Target, a DUF1902 domain-containing protein from Pedobacter: MKLSDYPSNKTVFSTIYVTRKNAPLTYVSIDEDGDIQALSDDEAEMEEAVIITVEQLLSIDPSLKTIDDIHNGASYDKDPESDIWVKS

Starting binder, a nanobody: QVQLVESGGGPVEAGGSLRLSCAASGRISDDFLMAWFRQAPGKEREFLSVLRWSGGTTSIADSVKGRFTMSRDPAKITVYLQMNGLKPEDTAVYYCAALSRFGRGKHHSQVLKIDWGQGTQVTVSS

The predicted pose of the binder on its target:
């Protein structure tokens, strides 16, 4: 399964660092309920959390389209050297 | 660990109002968010509003801005969603969520723990 297989308005939890401050995306997880989080390496306060869509997430970082084994309980780290997503 | 109970849903005529409640109990951290979402039949869960418990800061989705208002009662650990000017398109199950820090991830990123309520049905007739 790819992230693009979700409905375009699927909710993603992220931070202002990713969405407003151009921080590189470094972590994506899907929990057992199917809730998606997409984070940078920045330490965010709870007031800095934002909610976006899968469509917006893929626009922010198109390399996420290369992940093809998405499932509930999965998580991925972005390799800083290769820009490749590696299953955690 | 956080338990959430929504209430106040039901049938309402178009143009009417409802006030939803979400009572939180259990282990509650010092720094958490409460949020409202809704899910219409055959659609994905849609974000509506979020409030930071300790600071009272709120955010609301553009689609309901001016009609929906989120508030809290610190004495009861309860948040509310006041819904005015209701339309048939507002028909959905409304969910409360609590978002808290779970811990640091592999790269010291903050990972959120998300606790969901059971939902309350709102049905807006024309």
């Amino acid at each position: 399964m790819k992230l693009s297989d979700y409905p375009s308005n699927k909710t993603v939890f992220s931070t202002i660092y990713v969405t407003r401050k151009n921080a590189p995306l470094t972590y994506v997880s899907i929990d057992e309920d199917g809730d998606i989080q997409a984070l940078s390496d920045d330490e965010a306060e709870m007031e800095e959390a934002v909610i976006i869509t899968v469509e917006q997430l893929l626009s922010i970082d198109p390399s996420l389209k290369t992940i093809d084994d998405i499932h509930n309980g999965a998580s991925y780290d972005k390799d800083p050297e290769s820009d490749i997503w590696v299953k955690s | 660990q956080v338990q959430l109970v929504e209430s106040g849903g039901g049938p309402v005529e178009a143009g009417g109002s409802l006030r939803l409640s979400c009572a939180a109990s259990g282990r509650i951290s010092d720094d958490f968010l409460m949020a409202w979402f809704r899910q219409a039949p055959g659609k994905e869960r849609e974000f509506l509003s979020v409030l930071r418990w300790s600071g009272g800061t709120t955010s609301i989705a553009d689609s309901v801005k001016g009609r929906f208002t989120m508030s809290r009662d610190p004495a009861k650990i309860t948040v509310y969603l006041q819904m005015n000017g209701l339309k048939p398109e507002d028909t959905a199950v409304y969910y409360c969520a609590a978002l808290s820090r779970f811990g640091r991830g592999k790269h010291h990123s903050q990972v959120l723990k998300i606790d969901w309520g059971q939902g309350t049905q709102v049905t807006v007739s024309s």

The site spans strands carrying target F13, Y27, D35, Q37, L39 and D77, and an acidic loop and helix around target M46. Binder CDR3 covers the strands, CDR1 and CDR2 meet the helix, and framework residues also touch the target. Numbering is sequential along each chain. All structures and binding verdicts are predictions from a modelled interface, not measurements. Each variant mutates the baseline, the best binder so far.

Binding is evaluated for L33M+S109Y, which is predicted to neither help nor hurt. In CDR1, M33 rests on target M46 as leucine does. In CDR3, Y109 trades contact with target L39 and a hydrogen bond to the S40 backbone for contact with target Y27 and a hydrogen bond to D77, perhaps an even exchange. The baseline stays.

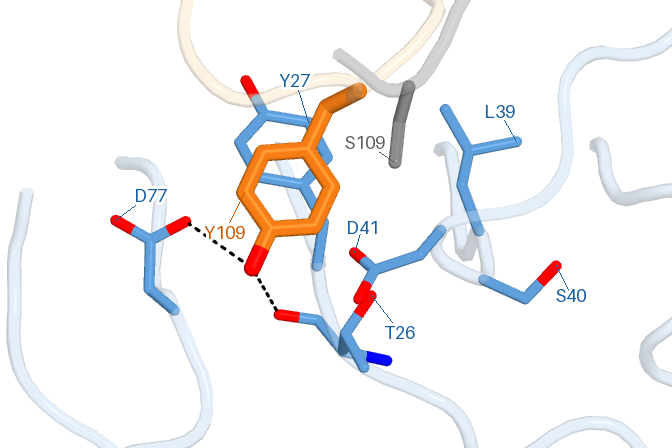
S109Y near target Y27, L39, S40 and D77, with the old side chain gray, the new one orange and target residues blue. Here and below, any dashes link polar atoms that lie close in one sampled model; a bond that most other predictions lack is treated as absent in the text.

For R104N+L112H, the computed verdict is an impaired binder. Both positions are in CDR3, where R104 has no stable contact but L112 lies against target F13, Q37 and M46. The variant cannot be placed reliably. A polar histidine may suit this largely hydrophobic spot poorly.

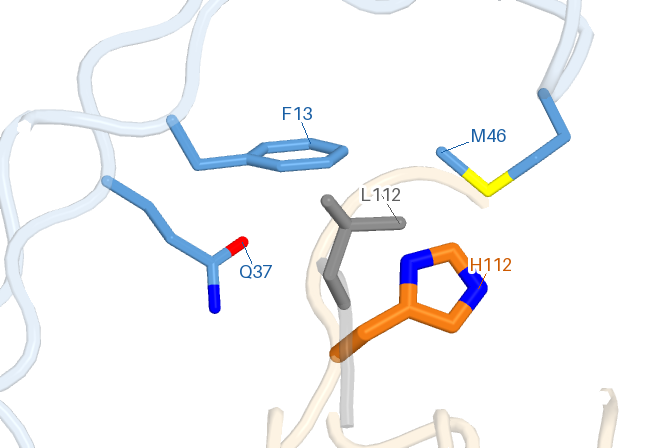
L112H beside target F13, Q37 and M46.

With L33F+Q110E, modelled binding drops, and the pose is uncertain. Phenylalanine adds bulk where L33 meets target M46, while CDR3 Q110, which only grazes the target near E43, becomes negative beside an acidic loop. Either could be responsible.

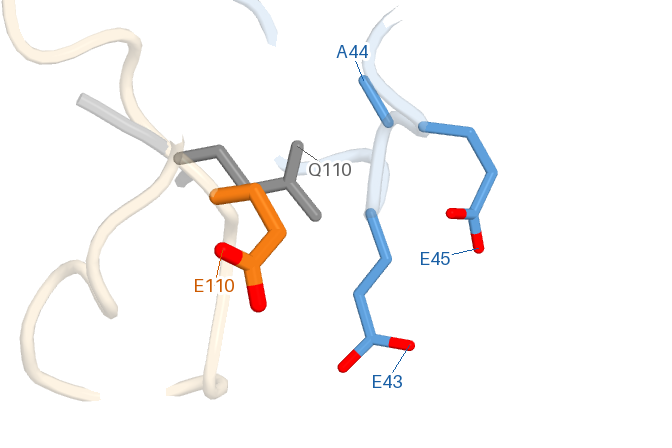
Q110E beside target E43, A44 and E45.

The predicted interface of D31T+L112R is likely worse than the baseline's, and no dependable pose emerges. CDR1 D31 only brushes target M46, so the likelier cause is a charge replacing the leucine between target F13 and M46.

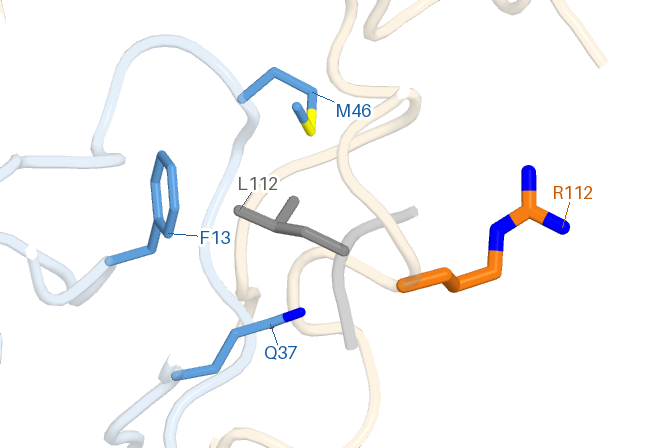
L112R laid onto the earlier design's pose, with target F13, Q37 and M46.

Evaluation of R52H+R104G predicts a large gain in binding. In CDR2, H52 still leans on target E47 but lacks arginine's salt bridge. Position 104 has no lasting contact before or after, and binder F37 loses target I51. These contacts do not explain the gain, and neither mutation can be credited alone. Both enter the baseline.

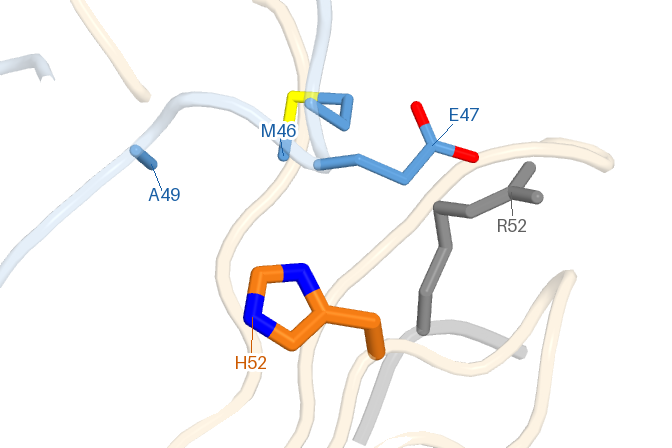
R52H with target M46, E47 and A49.

L33M, now alone, is predicted to be an impaired binder. Methionine keeps target M46 and reaches A49, but binder V111 loses target Y27. The longer, more flexible chain may fit less snugly despite its added reach.

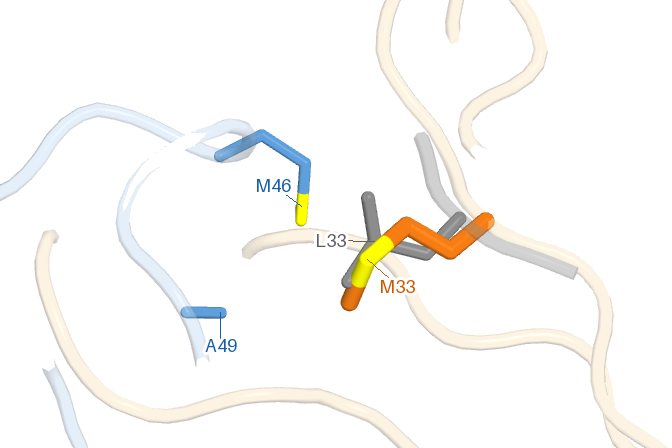
L33M with target M46 and A49.

With H107R+V111A in CDR3, binding rises in the model. H107 has no persistent contact in this baseline, whereas R107 forms a salt bridge with target D77. A111 gives up valine's contact with target Y27, and binder L112 no longer packs against target Q37. The charge pair plausibly outweighs these losses, though it is not tested separately. Both mutations are carried forward.

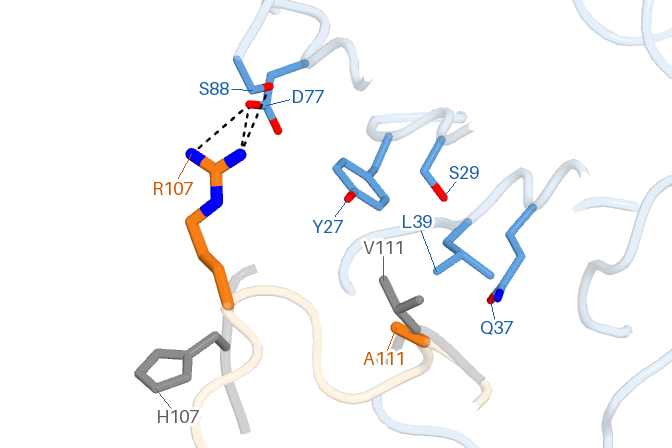
H107R+V111A among target Y27, Q37, L39 and D77.

The computed interface of H108N is likely worse than the baseline's. This CDR3 histidine rests on target Y27 and hydrogen-bonds to D77, while asparagine holds neither. Binder R107 gains bonds to target T26 and D41, but these apparently cannot replace the ring's contacts.

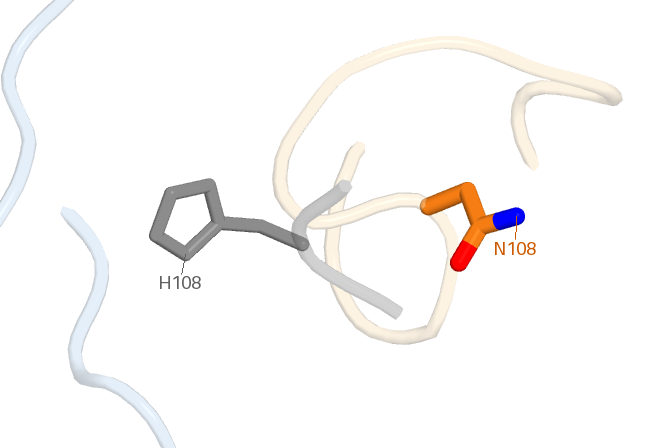
H108N with the old binder laid onto the new pose, and no target residue close enough to draw.

L33F+I114L is predicted to hurt binding severely and yields no trustworthy pose. CDR3 I114 normally sits against target F13 and D35. Leucine moves its branch point while phenylalanine enlarges the side chain facing target M46, so shape may matter even when both stay hydrophobic.

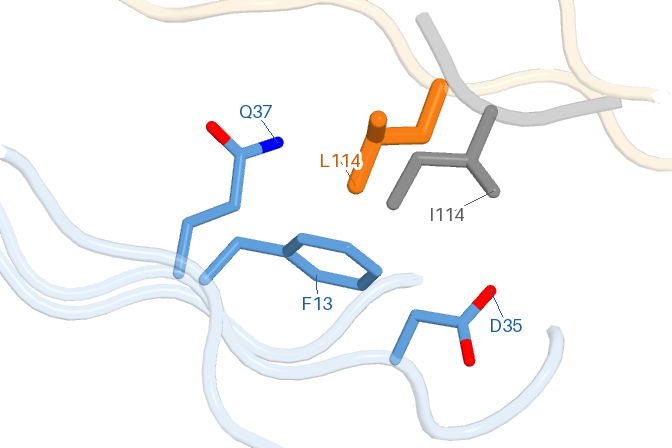
I114L beside target F13, D35 and Q37.

For L33I+I114Y, the modelled verdict is a greatly impaired binder, again without a reliable placement. Tyrosine may crowd target F13 and D35, but the reshaped side chain at target M46 could also account for the loss.

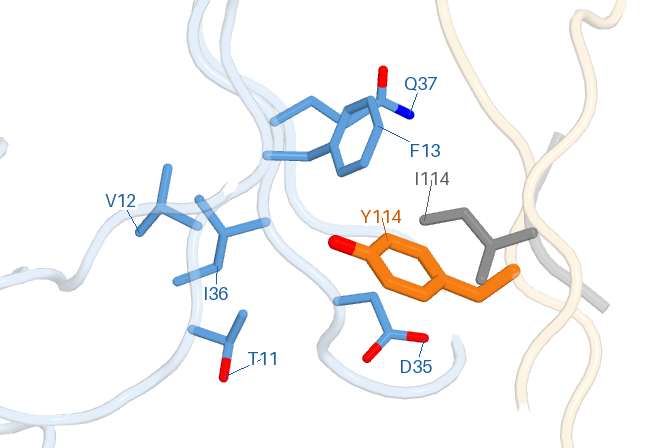
I114Y near target T11, F13, D35 and Q37.

With L33I alone, predicted binding drops sharply. Isoleucine still touches target M46, while binder L112 regains target Q37 and binder Q110 loses target A44. Such small shifts hardly explain the loss. Branching next to the backbone may be poorly tolerated here.

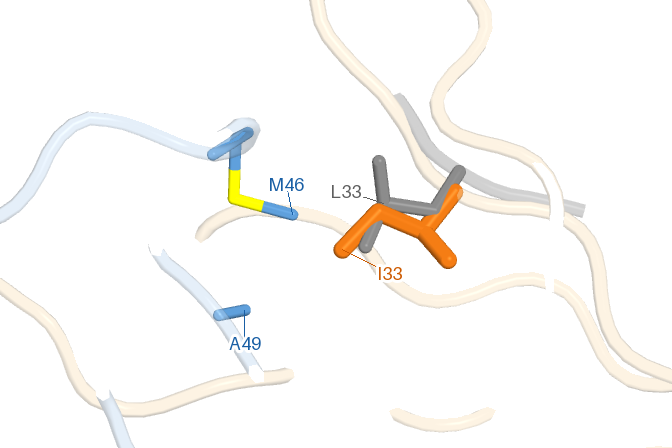
L33I with target M46 and A49.

The modelled interface of D31S+L99I is likely worse than the baseline's. S31 removes a negative charge near target E45 and E47 and hydrogen-bonds to E47, while CDR3 I99 keeps leucine's contact with target F13. Binder H52 and S54 gain hydrogen bonds, but binder E44, R101 and Q110 lose packing on target N9, M46 and L39, respectively. That lost packing may outweigh the improved polar contacts.

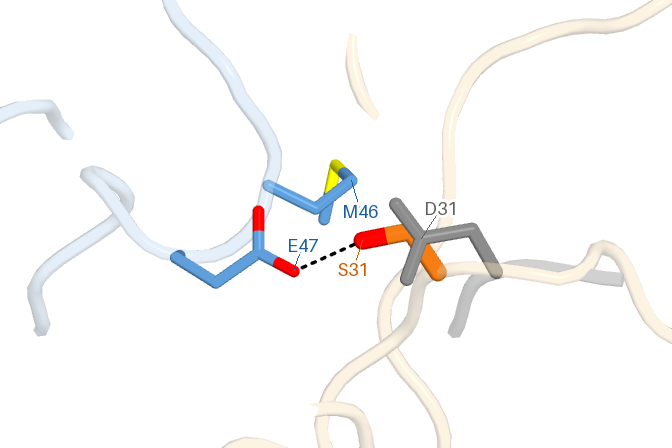
D31S beside target M46 and E47.

D31Y+R101T is expected to hurt binding greatly, and its pose is unresolved. CDR3 R101 hydrogen-bonds to the backbone of target A44 and lies along M46. Threonine is probably too short to do the same, and tyrosine at 31 may crowd the same patch.

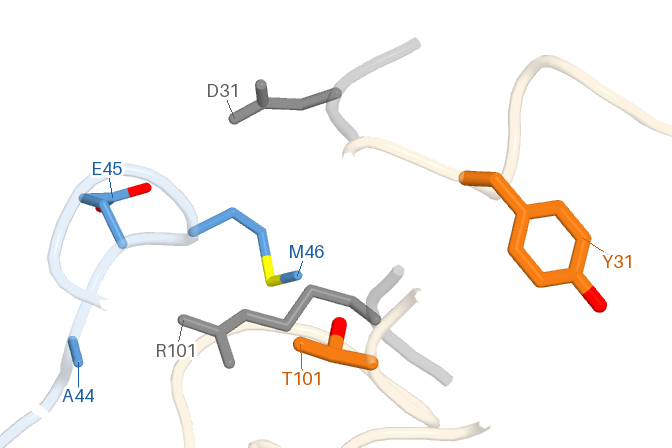
D31Y+R101T near target A44, E45 and M46.

For L112Y+I114V, the predicted verdict is an impaired binder. Y112 keeps target M46 and the backbone hydrogen bond to Q37, and spreads onto L39 and A49, but leaves F13. V114 retains target F13 and D35. Binder F37 also loses target F13, and Q110 loses some contacts, suggesting that wider coverage does not make up for a looser hold on F13.

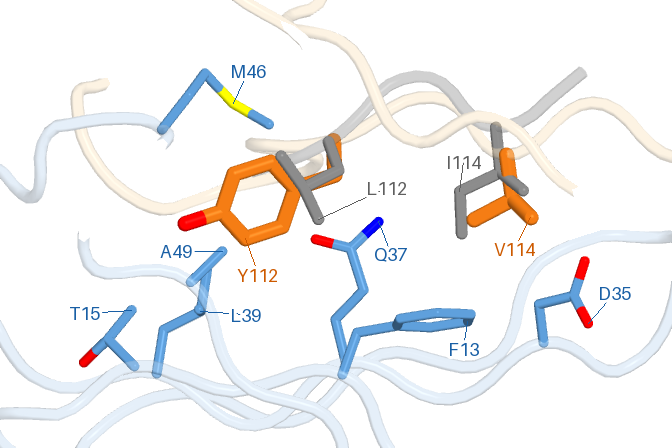
L112Y+I114V among target F13, D35, Q37, L39, M46 and A49.

With Q110S, computed binding rises. In this baseline glutamine touches target T15, L39, D42 and A44 and hydrogen-bonds to S40 and D42. Serine keeps only a hydrogen bond to the target D42 backbone and adds one to the A44 backbone. A short, neutral hydroxyl may sit more easily against this acidic loop. Q110S joins the baseline.

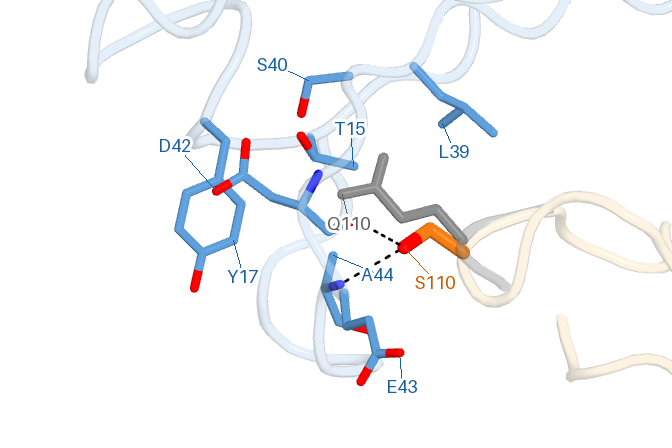
Q110S with target L39, S40, D42 and A44.

The predicted interface of H108M+I114Y is likely far worse than the baseline's, with no settled pose. Methionine removes the ring lying on target Y27 and L39, and tyrosine again brings bulk to target F13 and D35. Their effects cannot be separated.

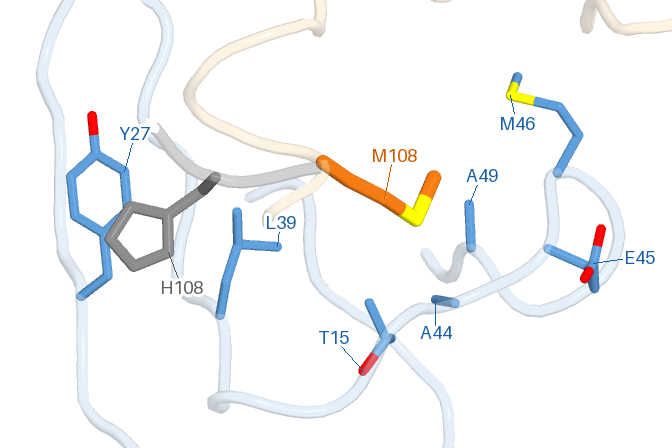
H108M laid onto the earlier design's pose, near target Y27, L39 and M46.

L33S+I114V is predicted to hurt binding heavily. S33 scarcely reaches target M46, and V114 keeps target F13 but loses D35. Shrinking both side chains probably leaves gaps that new hydrogen bonds from binder H52 and S54 to the target helix cannot offset.

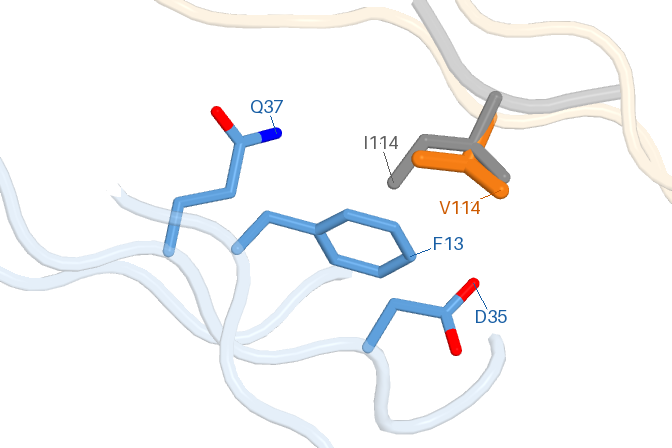
I114V beside target F13, D35 and Q37.

The best design carries R52H+R104G+H107R+Q110S+V111A and is predicted to bind far better than the start, with a confidently modelled interface.

Final binder: QVQLVESGGGPVEAGGSLRLSCAASGRISDDFLMAWFRQAPGKEREFLSVLHWSGGTTSIADSVKGRFTMSRDPAKITVYLQMNGLKPEDTAVYYCAALSRFGGGKRHSSALKIDWGQGTQVTVSS

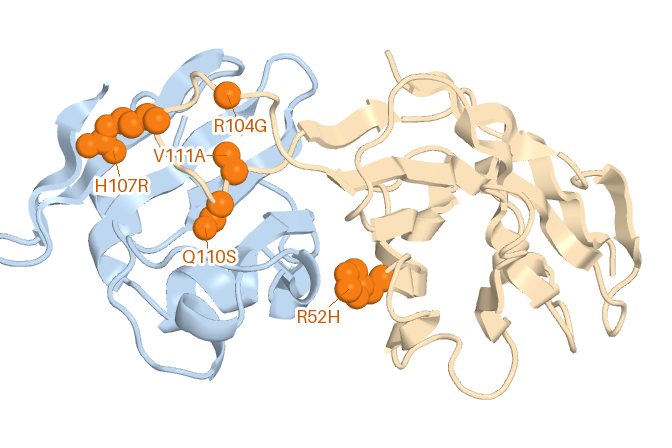
The final complex, with the target pale blue, the binder pale orange and side chains that differ from the start as orange spheres.

The predictions favor closely fitted hydrophobic side chains around target F13 and M46. Binder F37, L99, L112 and I114 surround F13, while L33 and L112 cover M46. Leucine is preferred at 33, where methionine and isoleucine each lower predicted binding. Every variant altering 99, 112 or 114 also fares worse, although each carries a second mutation.

Around this core, the predictions favor binder R101 reaching the target A44 backbone, R107 pairing with target D77, the H108 ring on target Y27, and a small S110 bonding to the acidic loop's backbone. H52 with G104, and A111 with R107, are supported only as pairs. Binder framework E44, F47 and W116 meet target K10, I51 and D35, respectively, but are untested. The results argue against resizing or rebranching the core side chains, placing polar or charged groups at 112 or an acid at 110, and assuming that more contacts mean tighter predicted binding.